An arginine projects from a target helix, with acidic side chains and a leucine nearby. The target is an N-acetyltransferase domain-containing protein from Vibrio, and the binder is an 86-residue minibinder. All structures and outcomes here are computed predictions, and real binding may differ.

Target sequence: MKTLITERLTLRLVSVEDAPFILELYNQPDFYRFVGDKQIRTLEEAERYIEDNMLRMQELKGVSLLVVETKLEQQPIGICGLVKRDTLTAFDIGYGYLPSAYGKGYAAEAARVVVDFARDEMKIENLVAITNNDNIRSISLLEKLGFQFERVEQTYDNGRTLQLYTMKL

Starting binder: SFERSVRELIERAEREGNAELVAALRRFQANNRKLLAAGQKDEALEREDAALKAELRRVKKRSSPELAKRINRIVFPNDPKNGGLQ

The two are predicted to dock like this:
Amino acid sequence: MKTLITERLTLRLVSVEDAPFILELYNQPDFYRFVGDKQIRTLEEAERYIEDNMLRMQELKGVSLLVVETKLEQQPIGICGLVKRDTLTAFDIGYGYLPSAYGKGYAAEAARVVVDFARDEMKIENLVAITNNDNIRSISLLEKLGFQFERVEQTYDNGRTLQLYTMKL
Amino acid sequence: SFERSVRELIERAEREGNAELVAALRRFQANNRKLLAAGQKDEALEREDAALKAELRRVKKRSSPELAKRINRIVFPNDPKNGGLQ
Repeated sequence: MKTLITERLTLRLVSVEDAPFILELYNQPDFYRFVGDKQIRTLEEAERYIEDNMLRMQELKGVSLLVVETKLEQQPIGICGLVKRDTLTAFDIGYGYLPSAYGKGYAAEAARVVVDFARDEMKIENLVAITNNDNIRSISLLEKLGFQFERVEQTYDNGRTLQLYTMKL
Repeated sequence: SFERSVRELIERAEREGNAELVAALRRFQANNRKLLAAGQKDEALEREDAALKAELRRVKKRSSPELAKRINRIVFPNDPKNGGLQ
């Protein structure tokens, strides 16, 4: 991944200086609910996660979750980018935002430029996305981008499902 | 750093007396150093990485729940099942 630019946003590589932002984002209730609890509780743990997970994936796989900033204020508002999971052959689009960024079209704007980069510069043939069936914002975004439901990956005891979406580029 | 994080896992496994886990973590660390040094994709090193990760998934089950969770966070951070999607 590299820095990506949109009308309102800059998507940039994470650095350890983003630890306060990562700590805040990864401890939001919606992040726990829809993405998971990464067990990051201190600034030091956030720094290690940035190094050991986010930057390491960029080094080994050439992909990462980028920090999404507004151009106007240079304010970090979320993450958006590509992930390579050990259990999947395709790259996975991933994203997450602070609640203050909801409802402004930022998620769609950022995801669009990531999809375009994957298609045009990385020459990726298809993308996947993993989301829970009750994550209505995520499903709406995926459908708007052109992803289609492919299969249920897992059914939990409470009736929730982990769903896999795909998009041919 | 990732190297330090894995060394801490090894130290914890040693304190638990889990020699099999210690050996698996040491081989994982050694192969990871080779992966980083290779500079390009190496299919043999990738196959070894996958095999070592499969072994770690099996062996960590005999460790304490706390150590198993730490292994998941450091070695398997991008596995959806280990990311809290239970």

Each trial alters the baseline, the best design so far, and its substitutions carry forward only if predicted binding improves. Residues belong to the binder unless marked as the target's.

## Trial 1: F2Q

Phe2, in helix 1, rests against target Asp52 and Arg56, and its backbone hydrogen-bonds to that aspartate. Which binds more strongly, F2Q or the baseline?

Result: The baseline is predicted to. The variant cannot be placed confidently, so the ring's packing may matter in this sequence context.

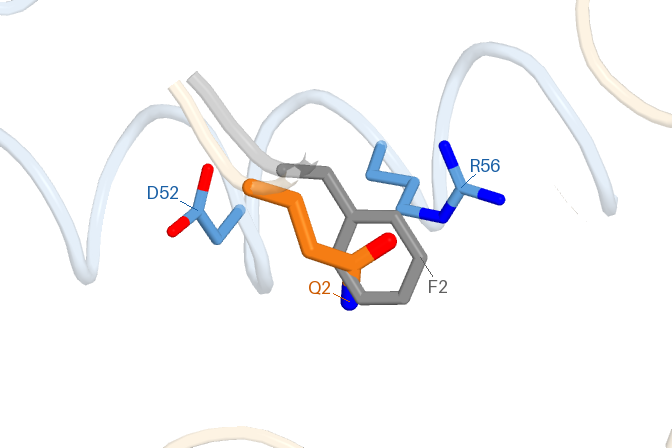
F2Q beside target Asp52 and Arg56, with the old side chain gray, the new orange and target residues blue. The close-ups each come from a single predicted structure, whose polar contacts are dashed; the discussion ignores those that don't recur across predictions.

## Trial 2: S1K

Ser1, at the N-terminus, grazes target Glu51 and Asp52. Would you keep S1K or drop it?

Result: Drop it; predicted binding suffers. No reliable pose emerges, and the loss is unexplained, since lysine would seem to complement these acids.

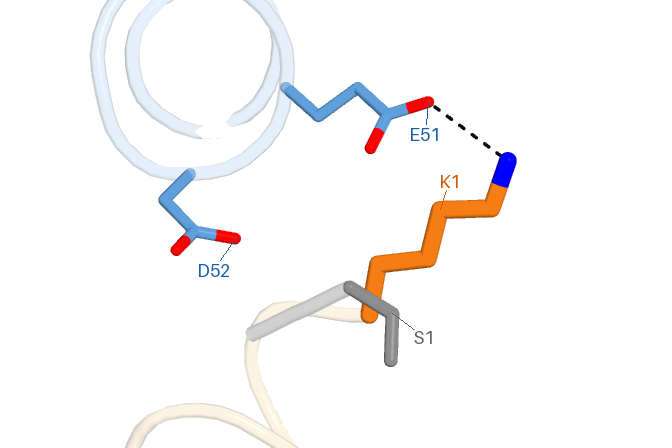
S1K beside target Glu51 and Asp52.

## Trial 3: P77A and P80L

In the C-terminal loop, Pro77 touches target Asn53 and hydrogen-bonds through its backbone to target Lys38, while Pro80 lies against target Arg85. Does P77A with P80L at least match the baseline?

Result: Yes, it is predicted to surpass it and becomes the baseline. Ala77 keeps only the backbone bond, while Leu80 contacts target Arg85 and Ile130. Elsewhere, Ser1 and Arg73 gain contacts, and Ser5 and Asn78 lose some. Leucine's hydrophobic reach may help, but neither substitution is tested alone.

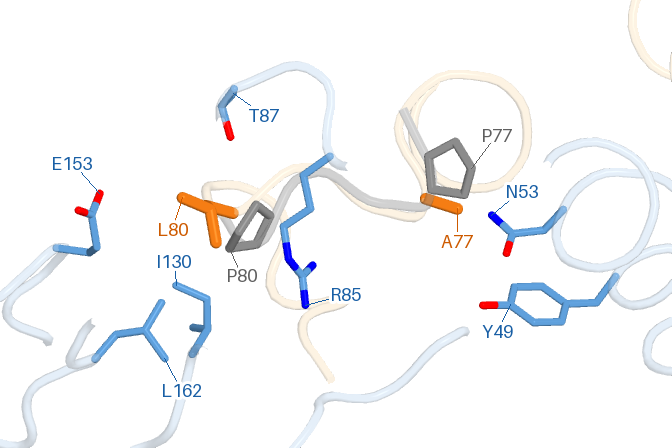
P77A and P80L with target Asn53, Arg85 and Ile130.

## Trial 4: A77Q

Ala77 holds target Lys38 through a backbone hydrogen bond. Might A77Q bind more poorly?

Result: Yes, far poorer binding is expected. The pose becomes uncertain, perhaps because a longer side chain crowds the loop where it approaches the target.

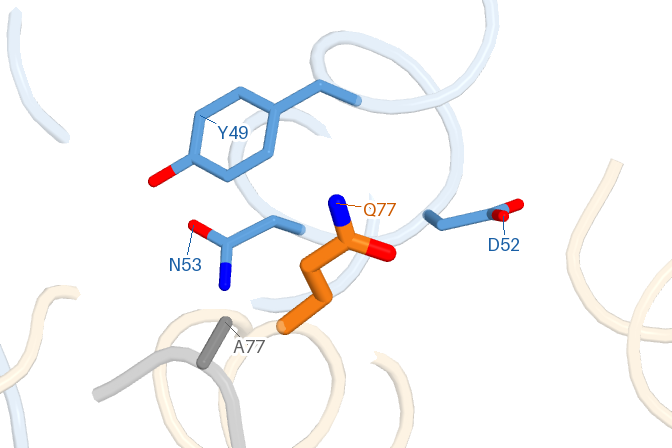
A77Q overlaid on the baseline pose, near target Tyr49, Asp52 and Asn53.

## Trial 5: Q86D

The terminal Gln86 brushes target Val35, Arg85, Gly94 and Ile130. In what direction, if any, would Q86D move binding?

Result: Downward, in the prediction. The binder's Asp86 finds no lasting contact, although Ser5 regains a hydrogen bond to target Arg48. A short, charged side chain may suit this partly hydrophobic patch poorly.

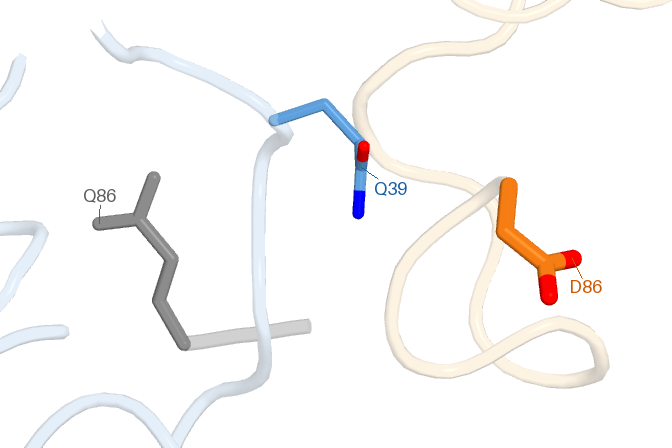
Q86D near target Gln39, with the baseline overlaid on the variant's pose.

## Trial 6: F2I and E46D

Phe2 lies against target Asp52 and Arg56, while Glu46, in helix 3, just reaches target Lys61. How does F2I with E46D rank against the baseline?

Result: The baseline is predicted to bind far more strongly. The variant has no dependable pose. Branching near the backbone at position 2 or the shorter acid could be responsible.

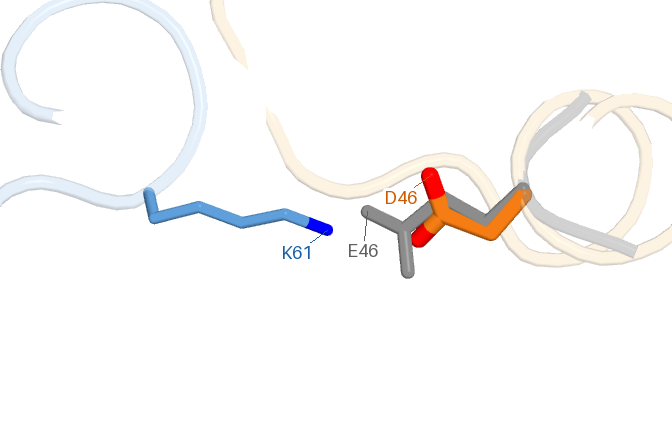
E46D overlaid on the baseline pose, near target Lys61.

## Trial 7: E46W and A77M

Glu46 skims target Lys61, and the Ala77 backbone bonds to target Lys38. Is E46W with A77M worth keeping?

Result: No; modelled binding suffers greatly. The binder's placement is unclear. Crowding at position 77 would fit with A77Q, though the bulky tryptophan may also contribute.

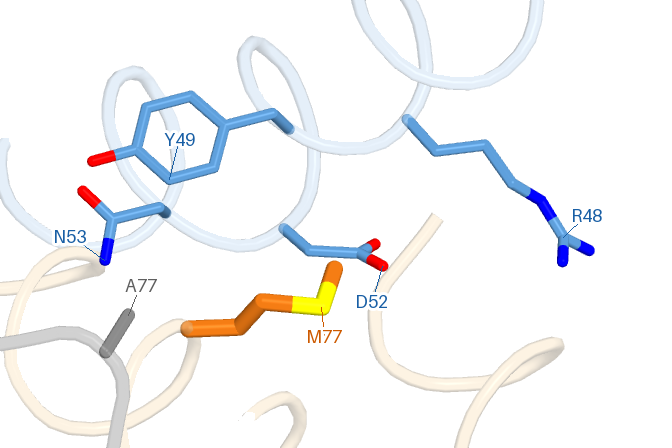
A77M overlaid on the baseline pose, near target Tyr49, Asp52 and Asn53.

## Trial 8: R73S

Arg73, in helix 4, leans on target Gln39. Is R73S at least as good as the baseline?

Result: No, it is predicted to fall far short. No convincing pose forms, and serine is probably too short to replace arginine's packing.

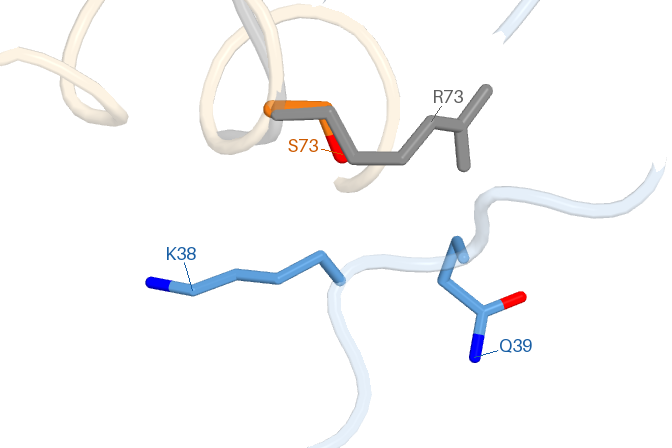
R73S overlaid on the baseline pose, near target Lys38 and Gln39.

## Trial 9: L85M

Leu85, in the tail, lightly touches target Phe34, Val35, Arg85 and Ile130. Should L85M weaken binding?

Result: No; predicted binding is similar, so Leu85 stays. Methionine settles against target Leu65, apparently trading one modest hydrophobic contact for another.

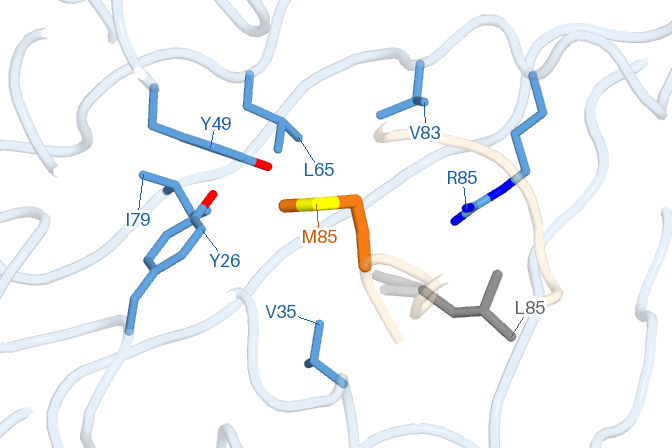
L85M among target Val35, Leu65 and Arg85.

## Trial 10: S1H and R4Y

The Ser1 backbone hydrogen-bonds to target Glu51, and Arg4, in helix 1, sits near the like-charged target Arg48. Which way, if any, would S1H with R4Y move binding?

Result: Predicted binding moves downward, and the pose is uncertain. Any relief of repulsion may be outweighed by the cost of fitting rings at the helix's start.

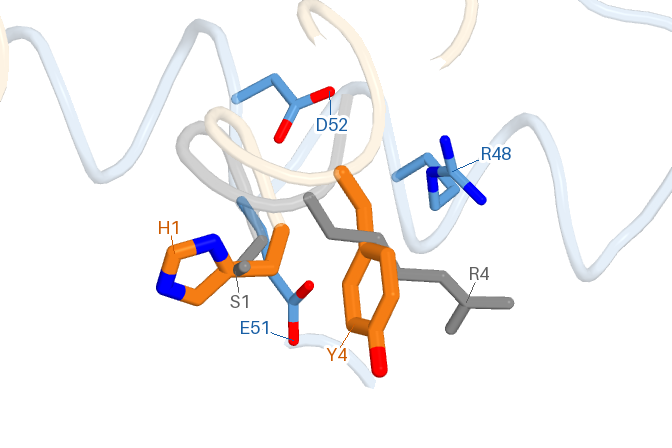
S1H and R4Y beside target Arg48, Glu51 and Asp52.

## Trial 11: F2H and L35F

Phe2 contacts target Asp52 and Arg56, while Leu35, in helix 2, grazes target Leu60. Which is stronger, F2H with L35F or the baseline?

Result: The baseline, by a wide predicted margin. With no trustworthy pose, the effects of a more polar ring at position 2 and added bulk at 35 cannot be separated.

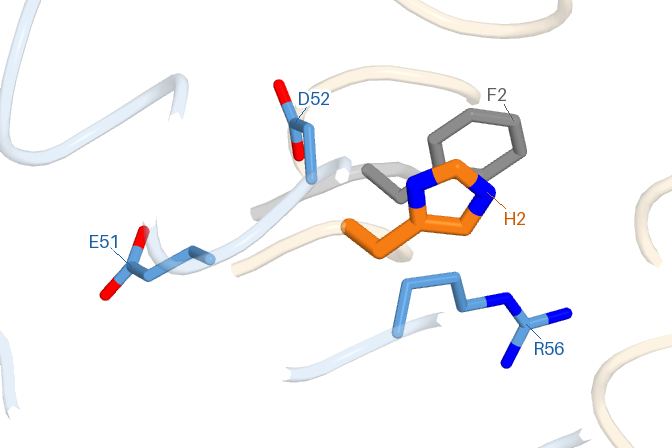
F2H beside target Glu51, Asp52 and Arg56.

## Trial 12: N32S

Asn32, in helix 2, hydrogen-bonds to target Arg56. Would you keep N32S or drop it?

Result: Keep it; predicted binding improves, making this the baseline. Ser32 only brushes that arginine, but Gln40 now meets target Leu60 and Lys61, and Leu80 reaches target Glu153. The smaller side chain may let neighbouring surfaces fit better.

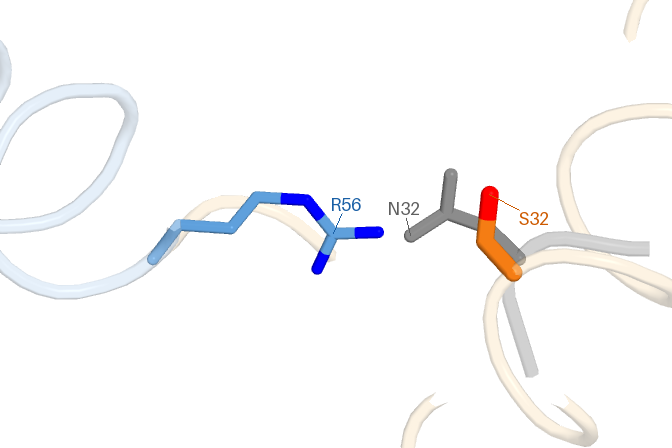
N32S beside target Arg56.

## Trial 13: L35F and L36F

In helix 2, Leu35 skims target Leu60, and Leu36 rests on target Glu59 and Leu60. Does L35F with L36F at least equal the baseline?

Result: No, it falls far short in the prediction. The variant lacks a reliable pose, suggesting that one or both rings are too bulky here.

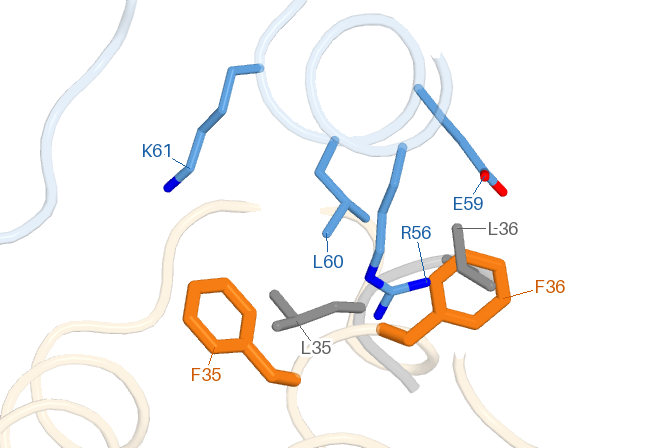
L35F and L36F near target Glu59 and Leu60.

## Trial 14: L85F

Leu85 now makes only glancing contact with target Val35. Might L85F bind more poorly?

Result: Yes, poorer binding is expected. Phe85 meets target Phe31, but the binder shifts. Gln40 loses its packing, and Glu46 loses a salt bridge to target Lys61. Accommodating the rigid ring seems to cost more than it gains.

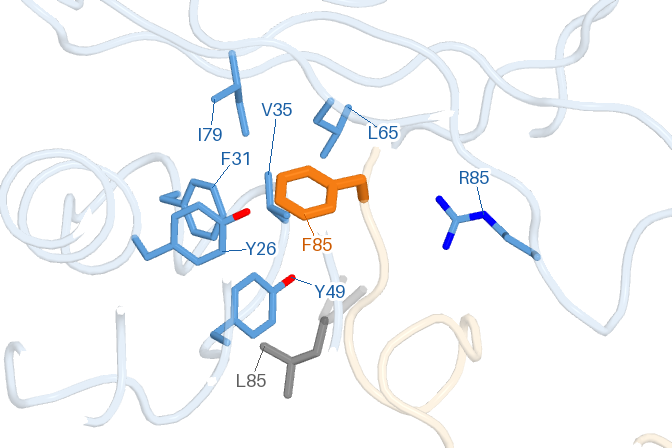
L85F near target Phe31 and Val35, with the baseline overlaid on the variant's pose.

## Trial 15: F2Q and F28Y

Phe2 still lies against target Asp52 and Arg56, while Phe28, in helix 2, has no consistent target contact. In what direction, if any, would F2Q with F28Y move binding?

Result: Upward, by prediction, and the pair joins the baseline. Gln2 preserves the packing and hydrogen-bonds to the backbone of target Asp52. Tyr28 grazes target Arg56, and Ser32 hydrogen-bonds to it. Arg4 and Ser5 engage target Arg48, while Ser1 and Gln40 lose contacts. Because F2Q alone fares worse in trial 1, its effect seems to depend on Tyr28 or the substitutions adopted since.

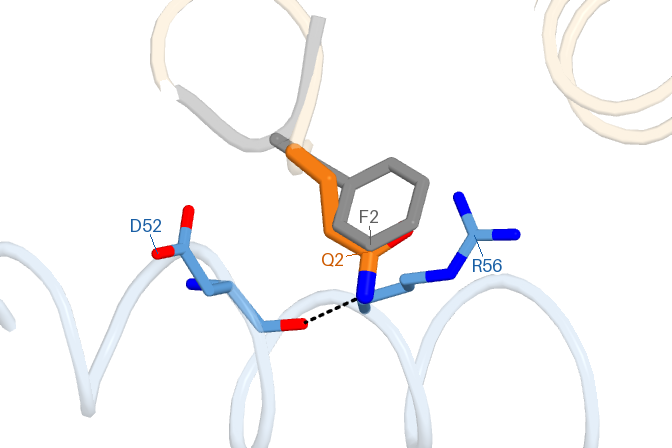
F2Q beside target Asp52 and Arg56.

## Trial 16: R12L and V59A

Neither Arg12, in helix 1, nor Val59, in helix 3, steadily touches the target. How does R12L with V59A rank against the baseline?

Result: They look equivalent in the prediction, so the baseline stays. Both new residues remain off the interface, which probably explains the tie, although Arg57 loses its salt bridge to target Asp86.

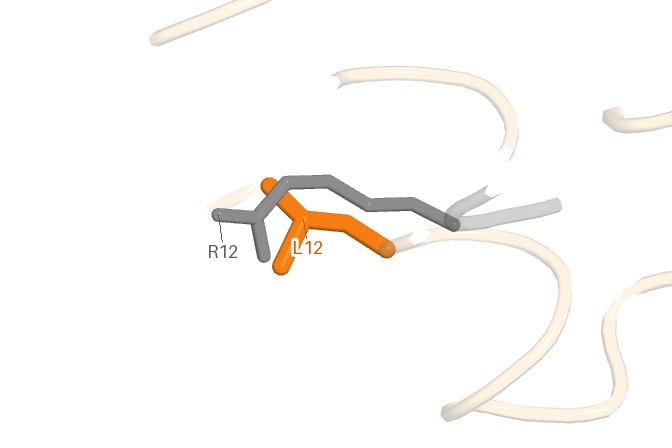
R12L, with no target residue close enough to draw.

## Trial 17: L45A

Leu45, in helix 3, makes no lasting target contact. Would you keep L45A or drop it?

Result: Either way, predicted binding holds about level, and the baseline is retained. Ala45 also lacks a target partner, so the interface probably depends little on this position.

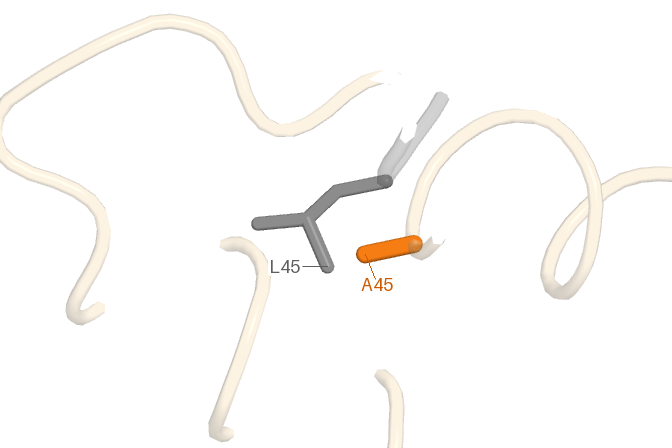
L45A, with no target residue close enough to draw.

## What this target wants

The best design comes from trial 15 and carries F2Q, F28Y, N32S, P77A and P80L. It is predicted to bind far better than the start, with a confidently modelled interface.

Final binder: SQERSVRELIERAEREGNAELVAALRRYQANSRKLLAAGQKDEALEREDAALKAELRRVKKRSSPELAKRINRIVFANDLKNGGLQ

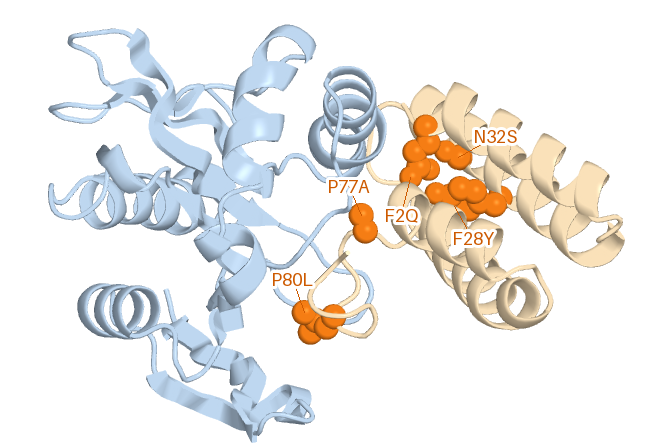
The final complex, with the target pale blue, the binder pale orange and substituted side chains as orange spheres.

Along the target helix, the predictions favor mostly polar partners: Gln2 at target Asp52 and Arg56, Ser5 bonding to target Arg48 and Asp52, and acidic Glu8 pairing with target Arg48. Small Ser32 suits target Arg56, and aliphatic Leu36 covers target Glu59 and Leu60. Gln2 is supported only alongside Tyr28 and the other retained substitutions.

Elsewhere, they favor basic Lys53 and Arg57 opposite target Asp86, and long Arg73 against target Gln39. In the loop, compact Ala77 and its neighbour Asn78 offer backbone bonds to target Lys38 and Arg85 respectively, while hydrophobic Leu80 spans target Arg85, Ile130, Glu153 and Leu162.

The predictions argue against long side chains at position 77, serine at 73, paired phenylalanines at 35 and 36, lysine at 1, phenylalanine at 85 and aspartate at 86.